Client: This site on an ester cyclase from Pseudomonadota mixes aromatic and aliphatic side chains with acidic groups and loop backbone. How can a nanobody cover the greasy parts without stranding polar groups away from water?

The target is: MENITLVKGFYEAFNIPSKPMLDRVLADDWVDIPLASGQGPGRDGMKAALDGFLASFPDFHVKNEDFIANGDKVVVRSTITATQHGVFAGVPATGKALKITAIDIHKICNGRVLETWHVEDWLSALFQIGAMPPKL

The starting nanobody is: ELQLVESGGGLVQAGGSLTVSCAASGRTFSIQVMGWSRQAPGKERELVAGINNFGKIKYADTVKGRFTISRDNAKNTLYLQMNSLKPEDTAMYYCAAEVLLTMFSAKIYWGQGTQVTVSG

The predicted pose of the binder on its target:
Amino acid sequence: MENITLVKGFYEAFNIPSKPMLDRVLADDWVDIPLASGQGPGRDGMKAALDGFLASFPDFHVKNEDFIANGDKVVVRSTITATQHGVFAGVPATGKALKITAIDIHKICNGRVLETWHVEDWLSALFQIGAMPPKL
Amino acid sequence: ELQLVESGGGLVQAGGSLTVSCAASGRTFSIQVMGWSRQAPGKERELVAGINNFGKIKYADTVKGRFTISRDNAKNTLYLQMNSLKPEDTAMYYCAAEVLLTMFSAKIYWGQGTQVTVSG
């Protein structure tokens, strides 16, 4: 229960949004796995990523569908929804909606999230926003 | 830097088959999705097939049942087997790679394309 409550704070940081919530939830040496190629390490990297994402998707929302806690790990299945109102993936704003599944595995240590392993359904997102490159 | 190079395009008769491939090089460990799009003269590009790192596949309705996408992760090579080709499949075929920039942001890299021409 306390680990699930902690992990909910991670998603609230995106939904509110709240960068200070990331400092309360994530360990100083938190690791995002995978670390995306444009993402800086740790909490500061995630705060910067949040700014960039909300610029393109100001209505971003993560709905937590399922929590499975065992030992020092919490698994979360979520639905991400957003509408593209800015540049995303090199694609100008389309006004199209995306709705994709995400799964995260959080490892908790000393009351903070130490590691987050994650996957998002970017295949569906690619088809939903119709990622069309600029004219050649 | 991530680079995508397509090959295998050419001229084929209607009803025939052709396989195009795409070799990825550079920072390939960050690729989450690979796919194929095509652009016919005077038309917008369309996504025809995509595959993720777990083997989940999607096709456009226009190619379902005729095209098969596959990926060799060890070689970072994407394939598109095109069967029962029709003149309307004539297009420049582009390889695409979707790279995760952040947990919630991606970038799409494109190859320069390979021409497929279906006669008859």
């Amino acid at each position: 229960m306390e680990n699930i409550t902690l992990v909910k704070g991670f998603y609230e940081a995106f939904n509110i949004p709240s960068k200070p919530m990331l400092d309360r939830v994530l360990a100083d040496d938190w690791v995002d796995i995978p670390l995306a190629s444009g993402q800086g390490p740790g909490r500061d990297g995630m705060k910067a990523a949040l700014d960039g994402f909300l610029a393109s998707f100001p209505d971003f929302h993560v709905k937590n569908e399922d929590f499975i806690a065992n030992g020092d790990k919490v698994v979360v299945r979520s639905t991400i929804t957003a509408t593209q109102h800015g540049v995303f993936a090199g694609v100008p704003a389309t006004g199209k909606a995306l709705k994709i599944t995400a799964i995260d595995i959080h490892k908790i240590c000393n009351g903070r999230v130490l590691e987050t392993w994650h996957v998002e359904d970017w295949l569906s997102a690619l088809f939903q926003i119709g990622a069309m490159p600029p004219k050649l | 830097e991530l680079q995508l190079v397509e090959s295998g395009g050419g001229l084929v008769q209607a009803g025939g088959s052709l396989t195009v491939s795409c070799a990825a090089s550079g920072r390939t460990f960050s690729i989450q999705v690979m796919g194929w799009s095509r652009q016919a003269p005077g038309k917008e590009r369309e996504l025809v097939a995509g595959i993720n790192n777990f083997g989940k596949i999607k096709y456009a309705d226009t190619v379902k049942g005729r095209f098969t996408i596959s990926r060799d992760n060890a070689k970072n090579t994407l394939y598109l087997q095109m069967n029962s080709l029709k003149p309307e499949d004539t297009a420049m075929y582009y390889c695409a790679a979707e790279v995760l920039l952040t947990m919630f942001s991606a970038k799409i890299y494109w190859g320069q394309g390979t021409q497929v021409t279906v006669s008859g």

Consultant: We can compare each candidate with its parent, the best design so far. All structures and outcomes here are computed predictions, untested by experiment. Numbering runs sequentially along each chain and follows no antibody scheme. Mutations are always in the nanobody.

Client: Lys58 in CDR2 rests on target Leu123, Ser124 and Phe127, and Ile108 in CDR3 on target Ala89. What are K58Y and I108T likely to do to binding?

Consultant: Likely diminish it. No reliable pose emerges. Tyrosine may fit poorly where lysine's flexible chain lies, or threonine may offer too little nonpolar surface.

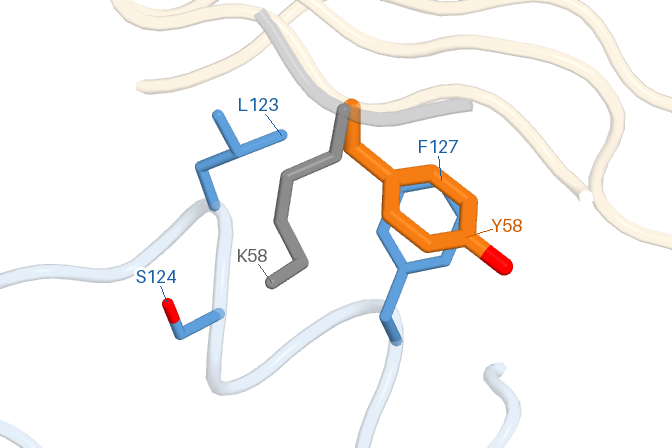
K58Y overlaid on the parent's pose near target Leu123, Ser124 and Phe127, with the old side chain gray, the new one orange and target residues blue. In every panel, a dashed line is a polar contact in that particular model; a bond that most other predictions lack is treated as absent in the text.

Client: Ser105 in CDR3 grazes target Phe53, Phe88 and Trp122. Describe the change in predicted affinity from S105G.

Consultant: Predicted affinity holds steady, and the parent stays. Glycine only brushes Phe88. Nearby CDR3 residues gain packing but lose backbone hydrogen bonds to target Ser37 and Gln39, perhaps an even trade.

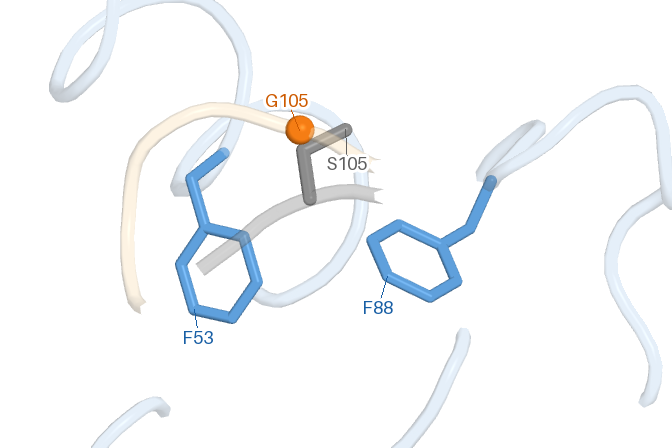
S105G near target Phe53 and Phe88.

Client: Ile57 in CDR2 skims target Leu123, and Ala106 in CDR3 just reaches target Phe88 and Ala89. What's the likely effect of I57E with A106L?

Consultant: Likely a gain in binding, and both carry forward. Glu57 still only skims Leu123, while Leu106 nestles against target Phe88 and Trp122. Filling space beside those rings is a plausible reason, though neither mutation appears alone.

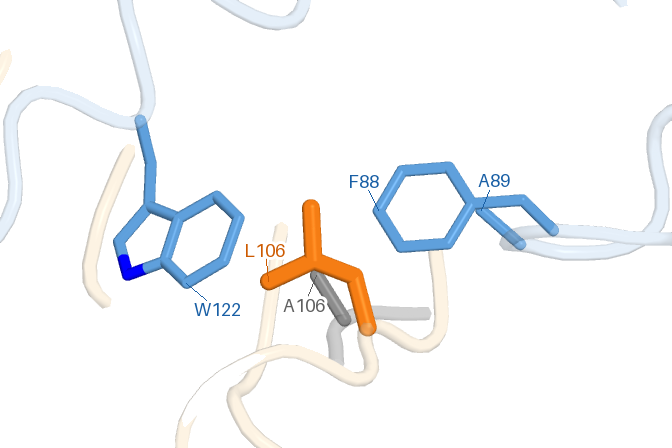
A106L near target Phe88, Ala89 and Trp122.

Client: Glu98 in CDR3 lies against target Trp122 and Leu126. Is E98P predicted to bind more strongly than the parent, or more weakly?

Consultant: Neither; modelled binding is equivalent, so the parent stays. Proline keeps only the Leu126 contact, suggesting that the charge contributes little here.

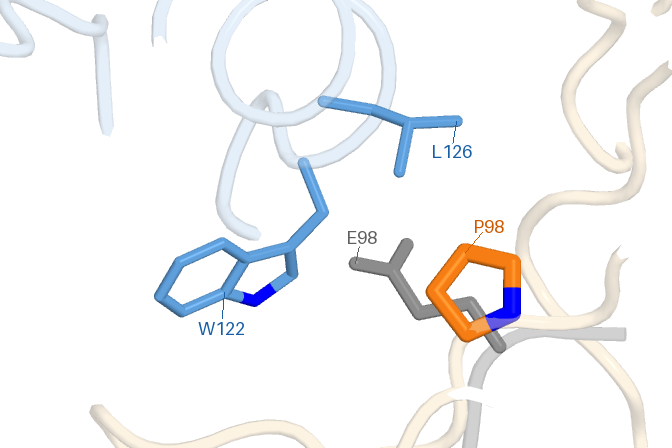
E98P near target Trp122 and Leu126.

Client: Nearby, Leu100 touches target Ala36 and hydrogen-bonds through its backbone to target Ser37. What is L100Y, together with E98R, likely to do to binding?

Consultant: Likely diminish it greatly. The placement becomes uncertain, so new contacts are unknown. Arginine may suit its hydrophobic neighbours poorly, or tyrosine may crowd the target loop.

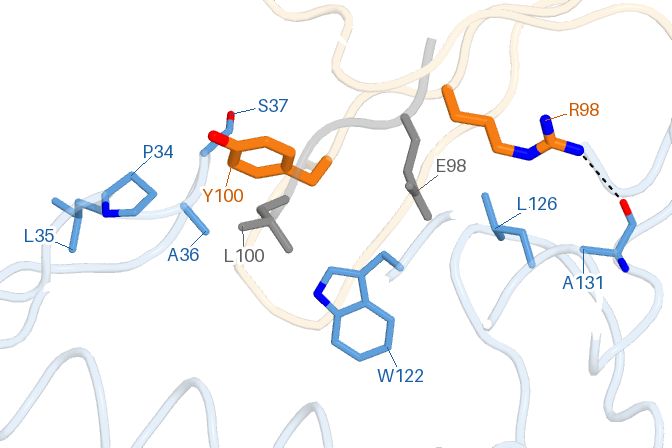
L100Y and E98R with target Ala36, Ser37, Trp122 and Leu126.

Client: Gly50 in CDR2 lightly touches target Leu123 and Phe127, and Thr102 in CDR3 meets target Ala49. Describe the change in predicted affinity from G50T with T102Y.

Consultant: Predicted affinity falls sharply, with no dependable pose. Threonine may need room that glycine's position lacks, but this pair cannot assign blame.

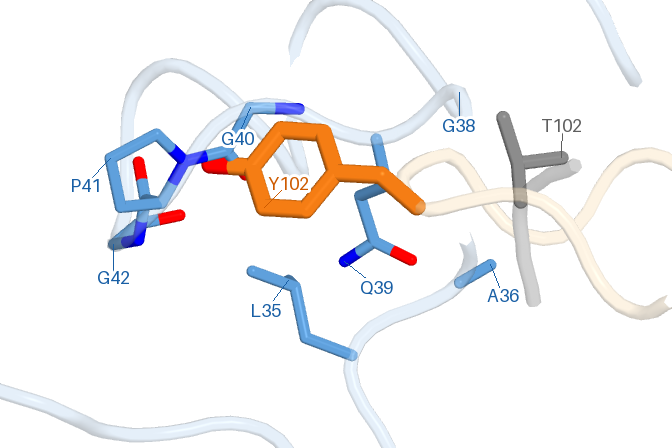
T102Y overlaid on the parent's pose near target Ala36, Gly38 and Gln39.

Client: In CDR3, Phe104 sits among target Phe53, Phe60, Ile80 and Trp122, and Leu106 against target Phe88 and Trp122. What's the likely effect of F104V with L106W?

Consultant: Likely a large loss in binding. The model settles on no convincing arrangement. Valine may underfill the aromatic cluster, while tryptophan may overfill leucine's space.

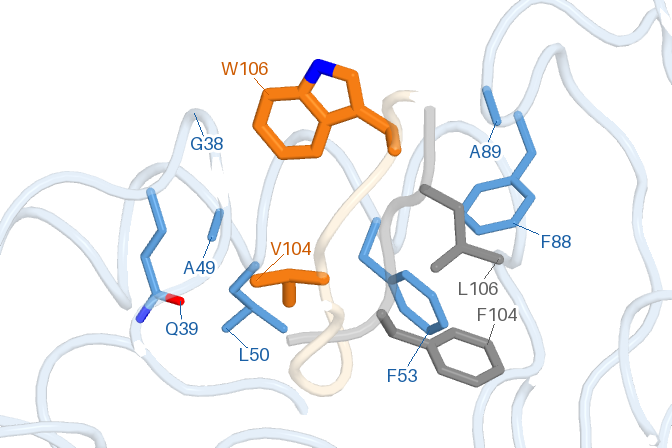
F104V and L106W with target Phe53, Phe88 and Ala89.

Client: Tyr59 in CDR2 grazes target Phe127. With Y59N, plus L106K at the leucine touching target Phe88 and Trp122, do you expect a stronger or weaker binder?

Consultant: A much weaker one is predicted, without a trustworthy pose. Burying lysine's charge could be costly, and Tyr59 may help support the nanobody itself.

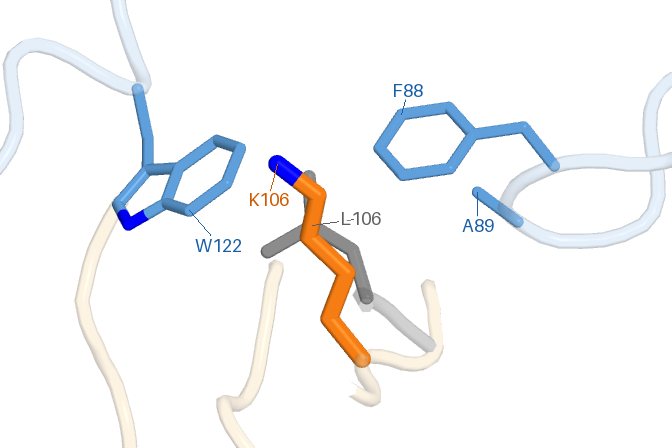
L106K overlaid on the parent's pose near target Phe88, Ala89 and Trp122.

Client: Val33 in CDR1 contacts target Trp122, Leu123 and Leu126, on the helix that Lys58 also touches. What are V33W and K58W likely to do to binding?

Consultant: Likely diminish it severely. No clear binding mode remains. Two bulky indoles may hold the nanobody away from a helix it already fits closely.

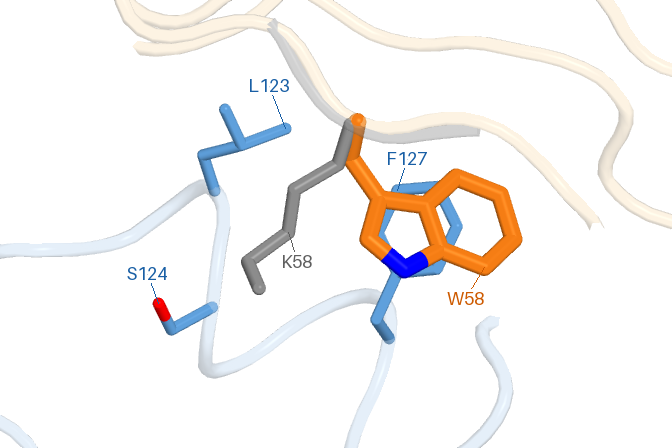
K58W overlaid on the parent's pose near target Leu123, Ser124 and Phe127.

Client: Leu101 in CDR3 makes backbone hydrogen bonds with target Gly38 and Gln39. Describe the change in predicted affinity from L101I.

Consultant: Predicted affinity holds steady, and the parent is retained. Isoleucine keeps the Gln39 bond and leans on Gly38. A contact made mainly through backbone probably tolerates either isomer.

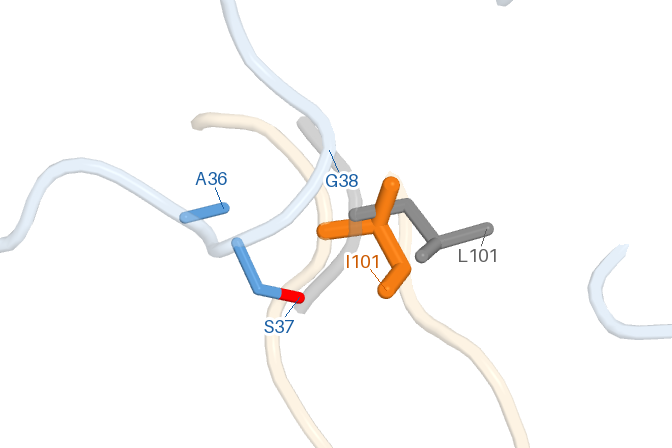
L101I near target Ala36, Ser37 and Gly38.

Client: Gln32 in CDR1 has no consistent partner, while Leu106 has target Phe88 and Trp122. What's the likely effect of Q32F with L106A?

Consultant: Likely a large loss in binding, with the pose in doubt. Alanine presumably gives up leucine's packing. Yet the starting design docks with Ala106, so the new phenylalanine may also contribute.

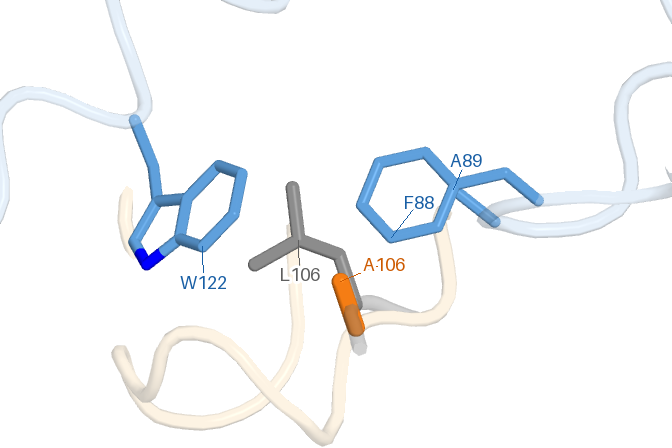
L106A near target Phe88, Ala89 and Trp122.

Client: Met103 in CDR3 lies against target Phe14 and Met46. Is M103R predicted to be a stronger binder than the parent, or a weaker one?

Consultant: A far stronger one in the model, and it becomes the parent. Arginine forms salt bridges with target Asp32 and Asp104, hydrogen-bonds to His118 and, through its backbone, to Gln39, and still touches Met46. This single mutation earns the credit. Its long chain apparently passes greasy residues to deliver a positive charge to acids that methionine cannot satisfy.

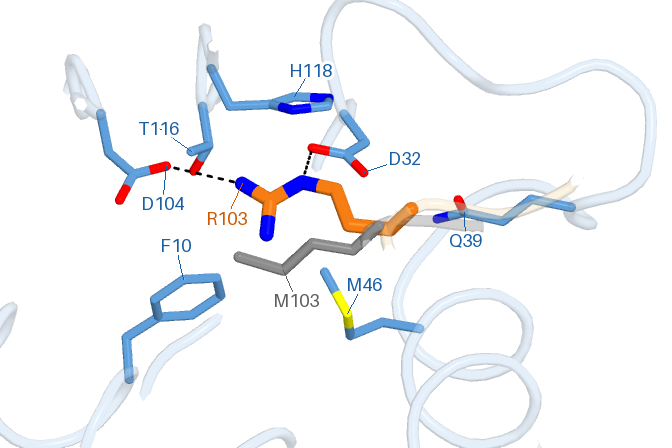
M103R near target Asp32, Met46, Asp104 and His118.

Client: Arg103 now holds those acids, and Lys58 still meets target Leu123, Ser124 and Phe127. What are K58L and R103Y likely to do to binding?

Consultant: Likely diminish it greatly, leaving no reliable pose. Neutral tyrosine cannot replace the salt bridges, although losing lysine may matter too.

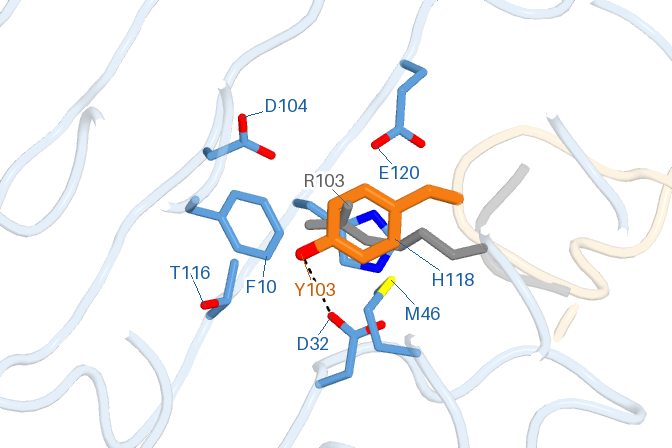
R103Y with target Asp32, Asp104, His118 and Glu120.

Client: Starting from those same contacts, describe the change in predicted affinity from K58V with R103Y.

Consultant: Predicted affinity falls steeply, and the placement is again unresolved. The shared tyrosine is the natural suspect, but both candidates also remove Lys58.

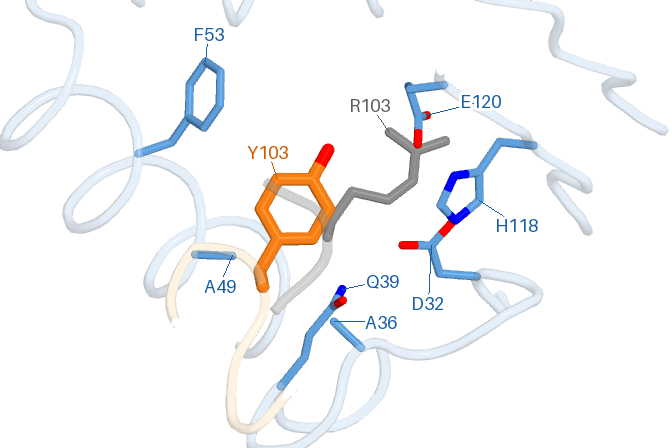
R103Y with target Asp32, Gln39, Phe53 and His118.

Client: Glu98 now touches target Leu126, while Thr102 only brushes target Ala36, Gly38, Gln39 and Ala49. What's the likely effect of E98F with T102Y?

Consultant: Likely a gain in binding, and both join the parent. Phe98 covers target Leu126 and Met132, and Tyr102 lies along target Gly38 and Gln39. The nanobody's Leu100 also regains backbone bonding to target Ser37. Either ring may help by covering more surface. Since Tyr102 fits here, its earlier failure may reflect G50T or the different parent.

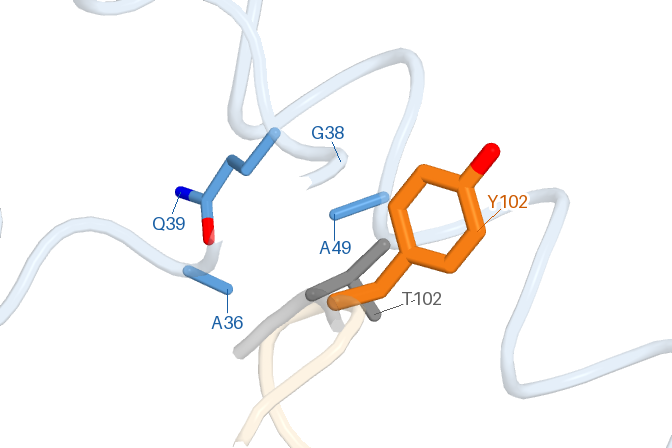
T102Y near target Ala36, Gly38, Gln39 and Ala49.

Client: Arg103 now pairs with target Glu120 as well as both aspartates, and Leu106 contacts target Phe88, Ala89, Trp122 and Leu126. Is R103Q with L106I expected to bind more strongly or more weakly?

Consultant: Far more weakly, by prediction. Glutamine keeps the target Met46 contact and His118 hydrogen bond but loses the salt bridges. Isoleucine loses Leu126 and a backbone hydrogen bond to Ala89. Polarity seems a poor substitute for charge, though isoleucine's branching may add to the cost.

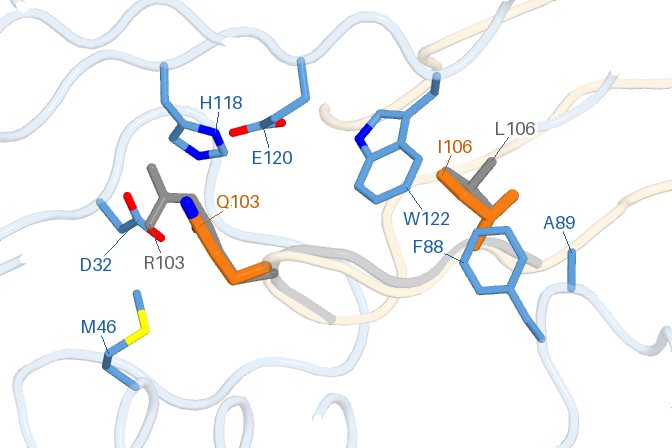
R103Q and L106I with target Asp32, Phe88, His118, Glu120 and Trp122.

Client: Asn53 in CDR2 has no steady target contact. What is N53S, with R103M at the salt-bridging arginine, likely to do to binding?

Consultant: Likely diminish it. Ser53 finds no partner either, and methionine settles against target Phe14, Met46 and Phe53. That packing probably repays only part of the lost charge pairing.

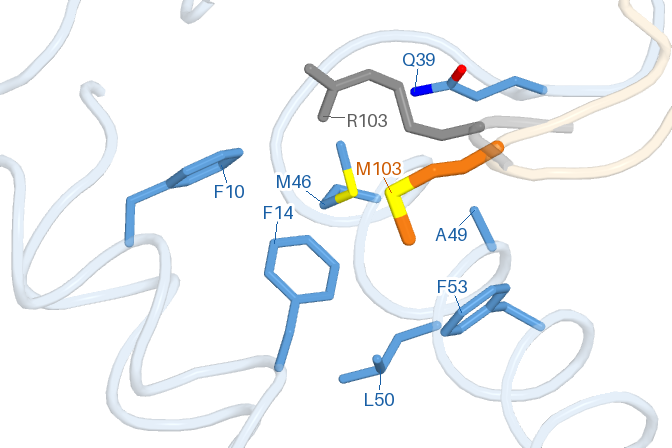
R103M near target Phe14, Met46 and Phe53.

Client: Which design ranks best overall?

Consultant: The one carrying I57E, E98F, T102Y, M103R and A106L. It has a confidently modelled interface and is predicted to bind far better than the start.

Its sequence is: ELQLVESGGGLVQAGGSLTVSCAASGRTFSIQVMGWSRQAPGKERELVAGINNFGKEKYADTVKGRFTISRDNAKNTLYLQMNSLKPEDTAMYYCAAFVLLYRFSLKIYWGQGTQVTVSG

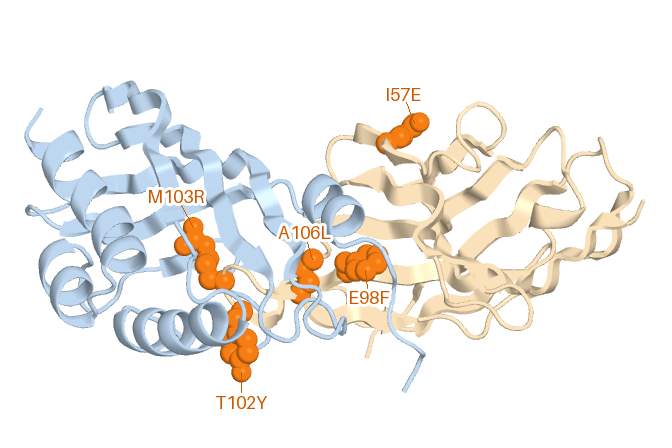
The final complex, with the target pale blue, the nanobody pale orange and side chains that differ from the start as orange spheres.

Client: What does this target want from a binder?

Consultant: The predictions favor a CDR3 that supplies a positive charge amid fitted hydrophobic packing. The clearest case is Arg103, reaching target Asp32, Asp104 and Glu120. Around it, they favor Phe104 in the aromatic cluster, Leu106 against target Phe88 and Trp122, and rings at nanobody positions 98 and 102, though that evidence comes from paired mutations. Nanobody positions 100 and 101 hold the target loop through backbone hydrogen bonds, while compact Val33 and flexible Lys58 lie on the helix around target Leu123.

They disfavor candidates that neutralize position 103, shrink 104, put charge or a bulky ring at 106, or crowd that helix with tryptophans. Even at a greasy site, the predictions reward looking for acids within reach of a long, charged side chain.